Biochemist: The target is nitrate reductase from Alphaproteobacteria, possibly a single domain: MTGFFNPLARRPKPGYREAVDRIKAETRSCLELSDDVTVSVTELNCREPGCPDTETIIAILRVGQSPRIARIHKAIPEVEMAELAAALSALPP

The starting nanobody, numbered sequentially along its chain, is: EVQLLESGGGEVQPGGSLRLSCAASGFSIRYYILSWYRQAPGKQREWVSTILYLGYAAYAESVKGRFTISRDNAKNTLYLQMSSLRAEDTAVYYCARERSGIEGRLTTELMDVWGQGTLVTVKP

Modelled complex:
Amino acid sequence: MTGFFNPLARRPKPGYREAVDRIKAETRSCLELSDDVTVSVTELNCREPGCPDTETIIAILRVGQSPRIARIHKAIPEVEMAELAAALSALPP
Amino acid sequence: EVQLLESGGGEVQPGGSLRLSCAASGFSIRYYILSWYRQAPGKQREWVSTILYLGYAAYAESVKGRFTISRDNAKNTLYLQMSSLRAEDTAVYYCARERSGIEGRLTTELMDVWGQGTLVTVKP
Repeated sequence: MTGFFNPLARRPKPGYREAVDRIKAETRSCLELSDDVTVSVTELNCREPGCPDTETIIAILRVGQSPRIARIHKAIPEVEMAELAAALSALPP
Repeated sequence: EVQLLESGGGEVQPGGSLRLSCAASGFSIRYYILSWYRQAPGKQREWVSTILYLGYAAYAESVKGRFTISRDNAKNTLYLQMSSLRAEDTAVYYCARERSGIEGRLTTELMDVWGQGTLVTVKP
């Protein structure tokens, strides 16, 4: 997943990685996720007509199950923990 | 017009390999979550694998370690590399695109575009 296909973005700006790690940690805490669950945090900047400009996509990945998806309509550094917690507690099963 | 078109299916011996392709048109796959599903005769359509925006992948337990989902955003194409094929992998394989803005667990009801399917037959 690293290095080969995105040489200009190999190392994100300072503070960006901390924001990703914070979102992952809060997601694990809010949902009481076990160690075998992977949390993926991605910033989506959609340019197609009708798309939101920027979203943070949180995917919860457990072996053998299709992903669970949460969305915050902000860039990753702008996500606030209170709104993240609210989105996670409202997430459909 | 938004379309998905699968190809690469065929007959193969047990233990063999196939690579399925899903060509997308009318939208850029980079902005969507994409999945493979399959349906054996007389059974419900079942989830196989999902690839997220930046290449994270999830797999059904029955295919983990044998199948690899990938995509090429420049070619606007989704792939499923299948290896160590078994008779129980015989099915029509479909690619699918998530509905925009979905939240919760990905299910068939949350997909808004489906391909027509490609048949994979693993000889007994």

Structural biologist: Every structure and binding outcome here is a prediction rather than a measurement.

Biochemist: What does G104→K do in the binder's CDR3?

Structural biologist: The modelled interaction gets weaker. Glycine forms a backbone-to-backbone hydrogen bond with target I69, whereas lysine finds no lasting contact, and the binder shifts.

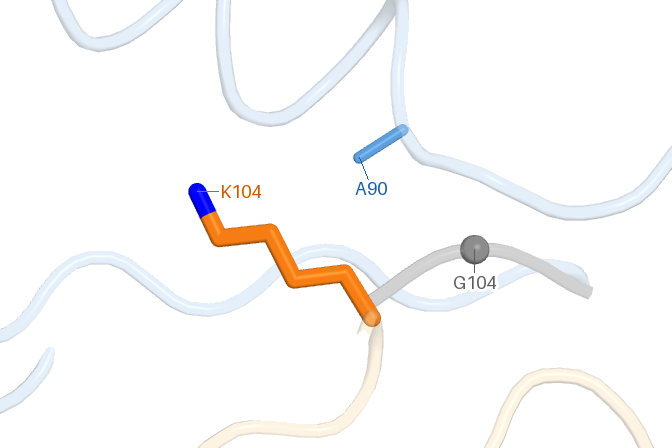
G104→K near target A90, with the old binder overlaid on the new pose (old side chain gray, new orange, target residues blue). Only one of the repeated predictions is pictured each time, with dashes for its possible hydrogen bonds; the text goes by what most predictions agree on, which may be fewer bonds.

Biochemist: And the smaller substitution G104→A?

Structural biologist: It also weakens the modelled interaction. The pose shifts again, losing the bond to target I69 and the one from binder I102 to target R71. Even a methyl group seems hard to accommodate here.

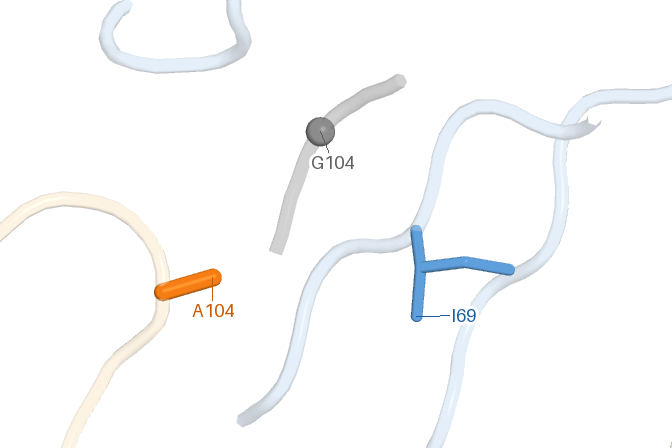
G104→A beside target I69, with the old binder overlaid on the new pose.

Biochemist: What about Y31→K in CDR1?

Structural biologist: The predicted interaction is weaker. Tyrosine lies against target C46, R47 and E48; lysine keeps only R47, and binder S28 and Y32 lose their hydrogen bonds to target E48. The ring probably helps seat this loop.

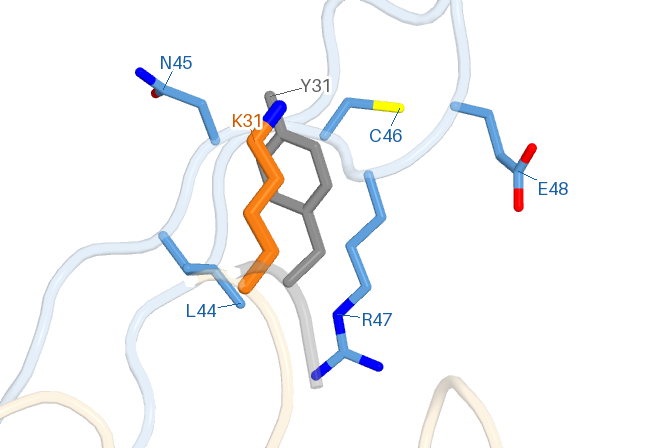
Y31→K with target residues L44 through E48.

Biochemist: How does L54→D in CDR2 fare?

Structural biologist: The modelled interaction gets stronger, and this candidate becomes the incumbent. Leucine rests against target T42, while aspartate hydrogen-bonds to both S40 and T42. These hydroxyl-bearing strand residues appear to prefer a polar partner.

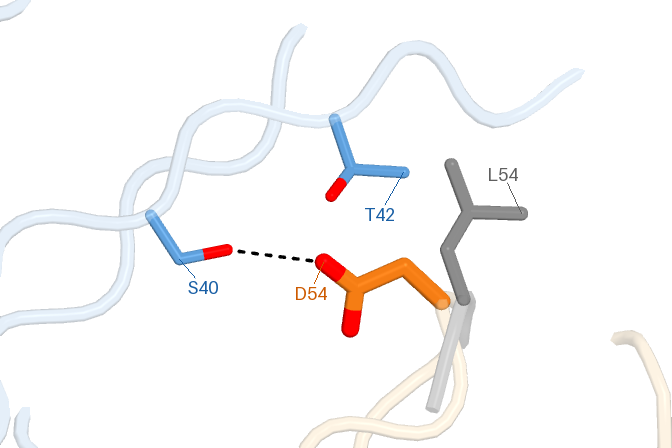
L54→D with target S40 and T42.

Biochemist: What happens with T50→F + G104→E, in CDR2 and CDR3?

Structural biologist: The modelled interaction becomes far weaker. The binder sits differently: position 50 leaves target P67 for P7, L8 and L44, while glutamate loses glycine's bond to target I69 and merely grazes K24 and T38. Losing glycine is a plausible cause, but phenylalanine may contribute.

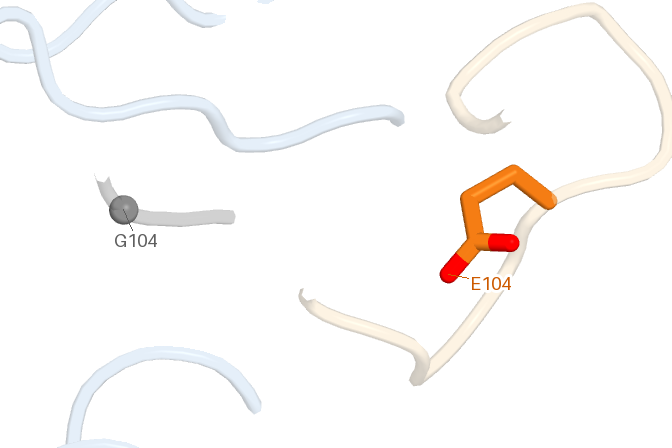
G104→E, with the old binder overlaid on the new pose and no target residue close enough to draw.

Biochemist: And Y32→K in CDR1?

Structural biologist: The predicted interaction hardly changes, so the incumbent stays. Tyrosine only brushes target E48 and C51 in that design, and lysine has no stable partner, so there seems little to lose.

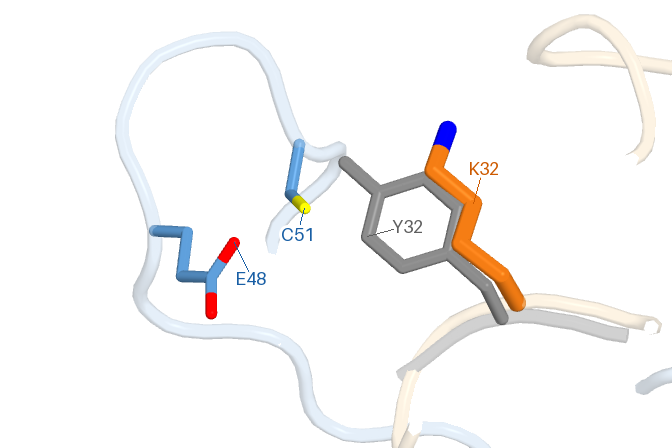
Y32→K with target E48 and C51.

Biochemist: What does Y53→I do in CDR2?

Structural biologist: It leaves the modelled strength about level and is not kept. Tyrosine contacts target L44 and I57 and hydrogen-bonds to R71; isoleucine sits against target T42 and L44. Other hydrophobic packing apparently compensates for the missing bond.

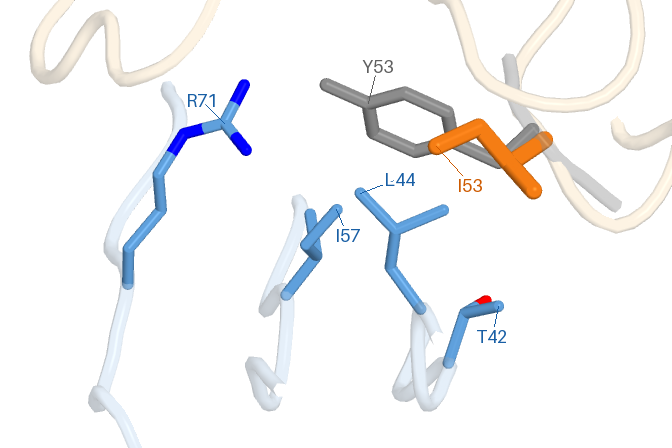
Y53→I with target T42, L44, I57 and R71.

Biochemist: How about T50→R + G101→D?

Structural biologist: That gives a much weaker modelled interaction, in a different pose. Position 50 trades target P67 for L44. CDR3 position 101, formerly skimming target R71, now contacts V20 and V41 and forms a salt bridge with K24. Attractive new contacts need not make up for a displaced interface.

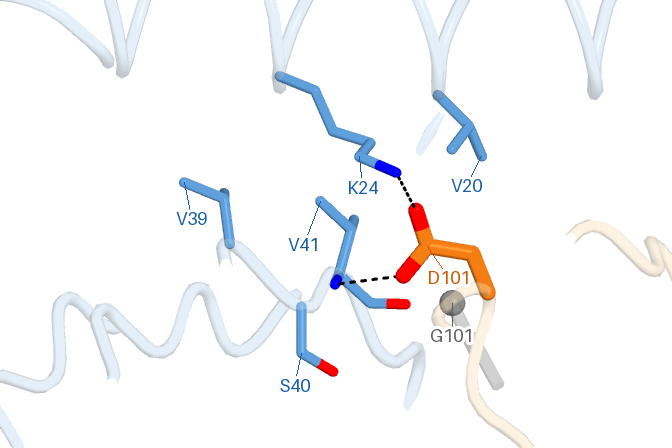
G101→D with target V20, K24 and V39 through V41, with the old binder overlaid on the new pose.

Biochemist: And L52→R + Y53→F in CDR2?

Structural biologist: The modelled interaction weakens sharply. In the incumbent, leucine touches target L61 and P67, and tyrosine bonds to target R71; this candidate cannot be placed reliably. A charge on that hydrophobic patch is a likely problem, though the pair leaves the cause unresolved.

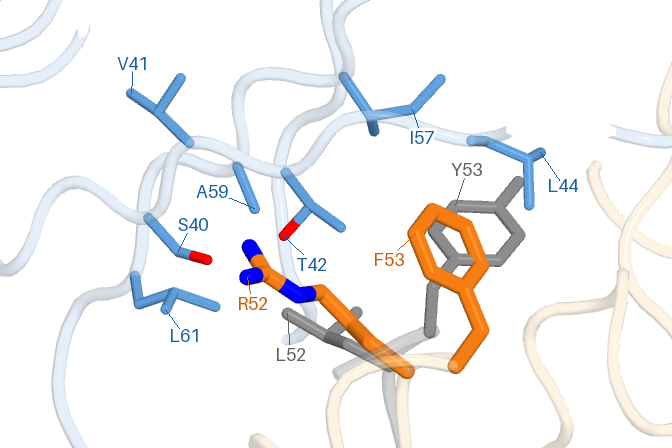
L52→R + Y53→F overlaid on the earlier pose, with target residues including T42, L44, I57, A59 and L61.

Biochemist: What comes of Y56→L + E103→S?

Structural biologist: A stronger modelled interaction, so both join the incumbent. In CDR2, leucine preserves tyrosine's contact with target L61. In CDR3, glutamate leans on target R71, whereas serine hydrogen-bonds to its backbone. Binder R105 also gains a bond to target P93, although binder D54 loses its bond to T42. The new bonds may help, but neither substitution can take sole credit.

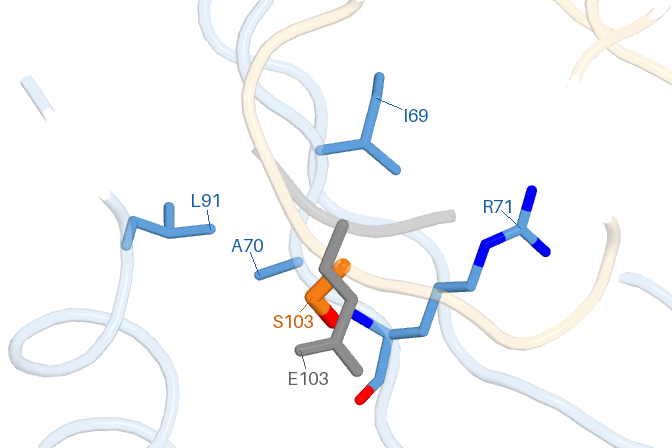
E103→S with target I69, A70, R71 and L91.

Biochemist: What about T50→I alone?

Structural biologist: The predicted interaction weakens. Both residues touch target P67, but binder A58 loses its contact with that proline. The larger side chain may disturb the fit around it.

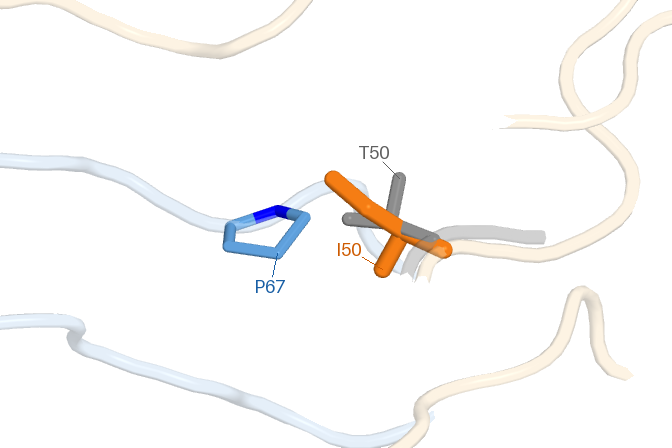
T50→I beside target P67.

Biochemist: And D54→T?

Structural biologist: The modelled interaction holds about steady, and aspartate stays. Threonine keeps the contact with target T42 without the S40 hydrogen bond, while binder Y59 gains a backbone bond to target G64. A negative charge therefore seems unnecessary here.

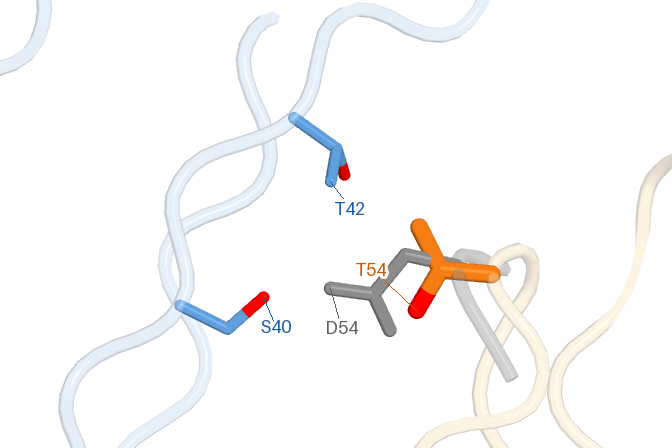
D54→T with target S40 and T42.

Biochemist: How does Y59→N in CDR2 compare?

Structural biologist: Predicted strength is much the same, so the incumbent stands. Tyrosine only grazes target G64, and asparagine G64 and Q65, suggesting that neither side chain contributes much.

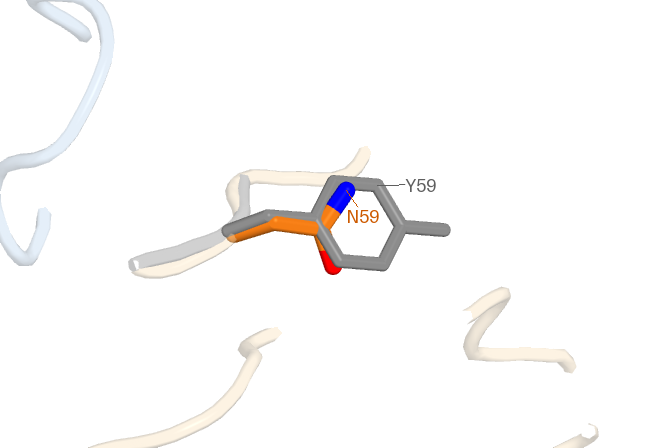
Y59→N, with no target residue near enough to draw.

Biochemist: What does Y32→W + G104→I do?

Structural biologist: It makes the modelled interaction weaker. Tryptophan settles against target G50 and C51, where tyrosine offers little contact. Isoleucine, however, exchanges glycine's bond to target I69 for glancing contacts, echoing the other glycine replacements.

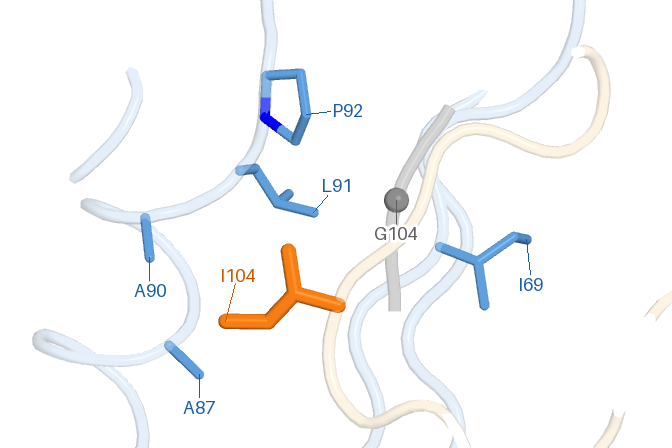
G104→I with target I69, A87, A90, L91 and P92, with the old binder overlaid on the new pose.

Biochemist: And I102→V in CDR3?

Structural biologist: The modelled interaction is essentially unchanged, and isoleucine stays. Both residues bond to target R71 through their own backbone, which presumably makes the missing carbon unimportant.

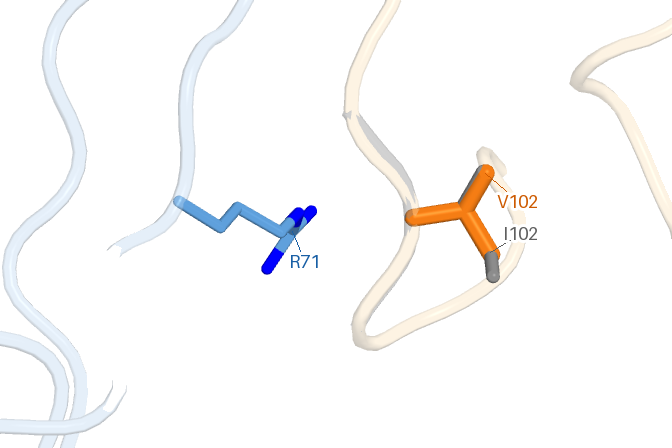
I102→V beside target R71.

Biochemist: What about S103→M + R105→A?

Structural biologist: Together they weaken the predicted interaction. Methionine touches target R71 but lacks serine's hydrogen bond. Alanine gives up arginine's bonds to the backbones of target S66 and P93. These losses may outweigh any relief from removing a positive charge near target R68.

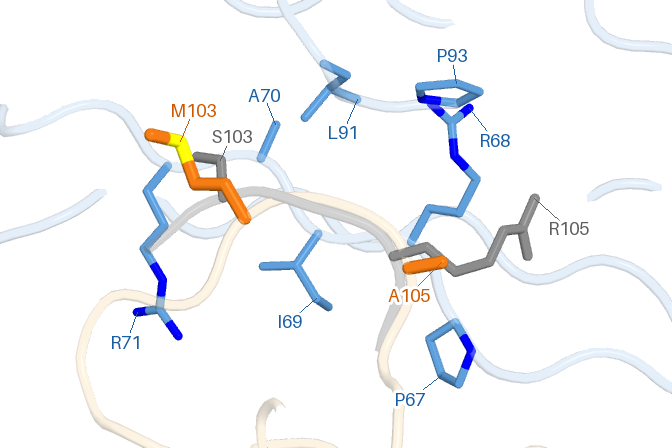
S103→M + R105→A with target P67 through R71, L91 and P93.

Biochemist: How does L106→V in CDR3 fare?

Structural biologist: The modelled interaction strengthens, making this candidate the incumbent. Valine retains the backbone bonds to target S66 and P67 and still rests on P67, but loses leucine's contact with I69. The contacts do not explain the gain.

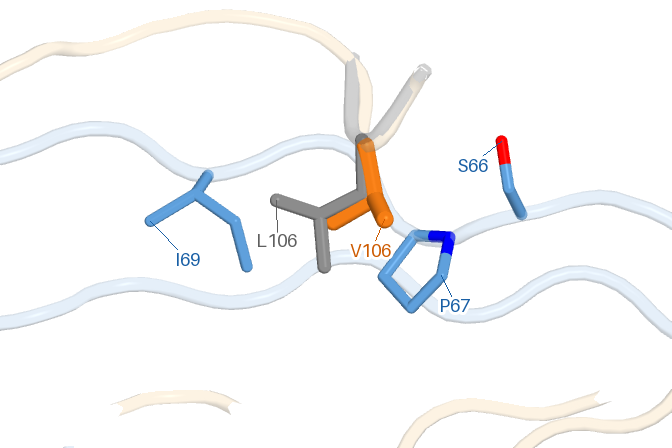
L106→V with target S66, P67 and I69.

Biochemist: Which candidate is best overall?

Structural biologist: The one carrying L54→D + Y56→L + E103→S + L106→V, with a confidently predicted interface and a modelled interaction far stronger than at the start: EVQLLESGGGEVQPGGSLRLSCAASGFSIRYYILSWYRQAPGKQREWVSTILYDGLAAYAESVKGRFTISRDNAKNTLYLQMSSLRAEDTAVYYCARERSGISGRVTTELMDVWGQGTLVTVKP

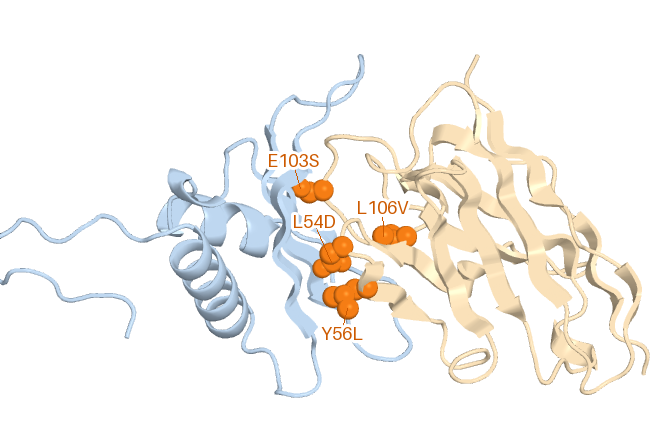
The final complex, with the target pale blue, the binder pale orange and side chains that differ from the start as orange spheres.

Biochemist: So what does this target want from a binder?

Structural biologist: The predictions favor a CDR3 that hydrogen-bonds along target S66 to R71, largely through backbone atoms. In the binder, that means glycine at 104 and valine over leucine at 106. Serine at 103 and arginine at 105 add bonds, though their evidence comes from paired substitutions.

Elsewhere on the binder, they favor tyrosine at 31 against the target's C46 to E48 loop, compact threonine at 50 against target P67, and a small polar residue at 54 facing target S40 and T42. Leucine at 52 and tyrosine or isoleucine at 53 cover the target's hydrophobic strand residues. Binder positions 32, 59 and 102 look more tolerant.

They argue against any of the tested replacements for binder G104, lysine at 31 and extra bulk at 50, and probably against a charge at 52.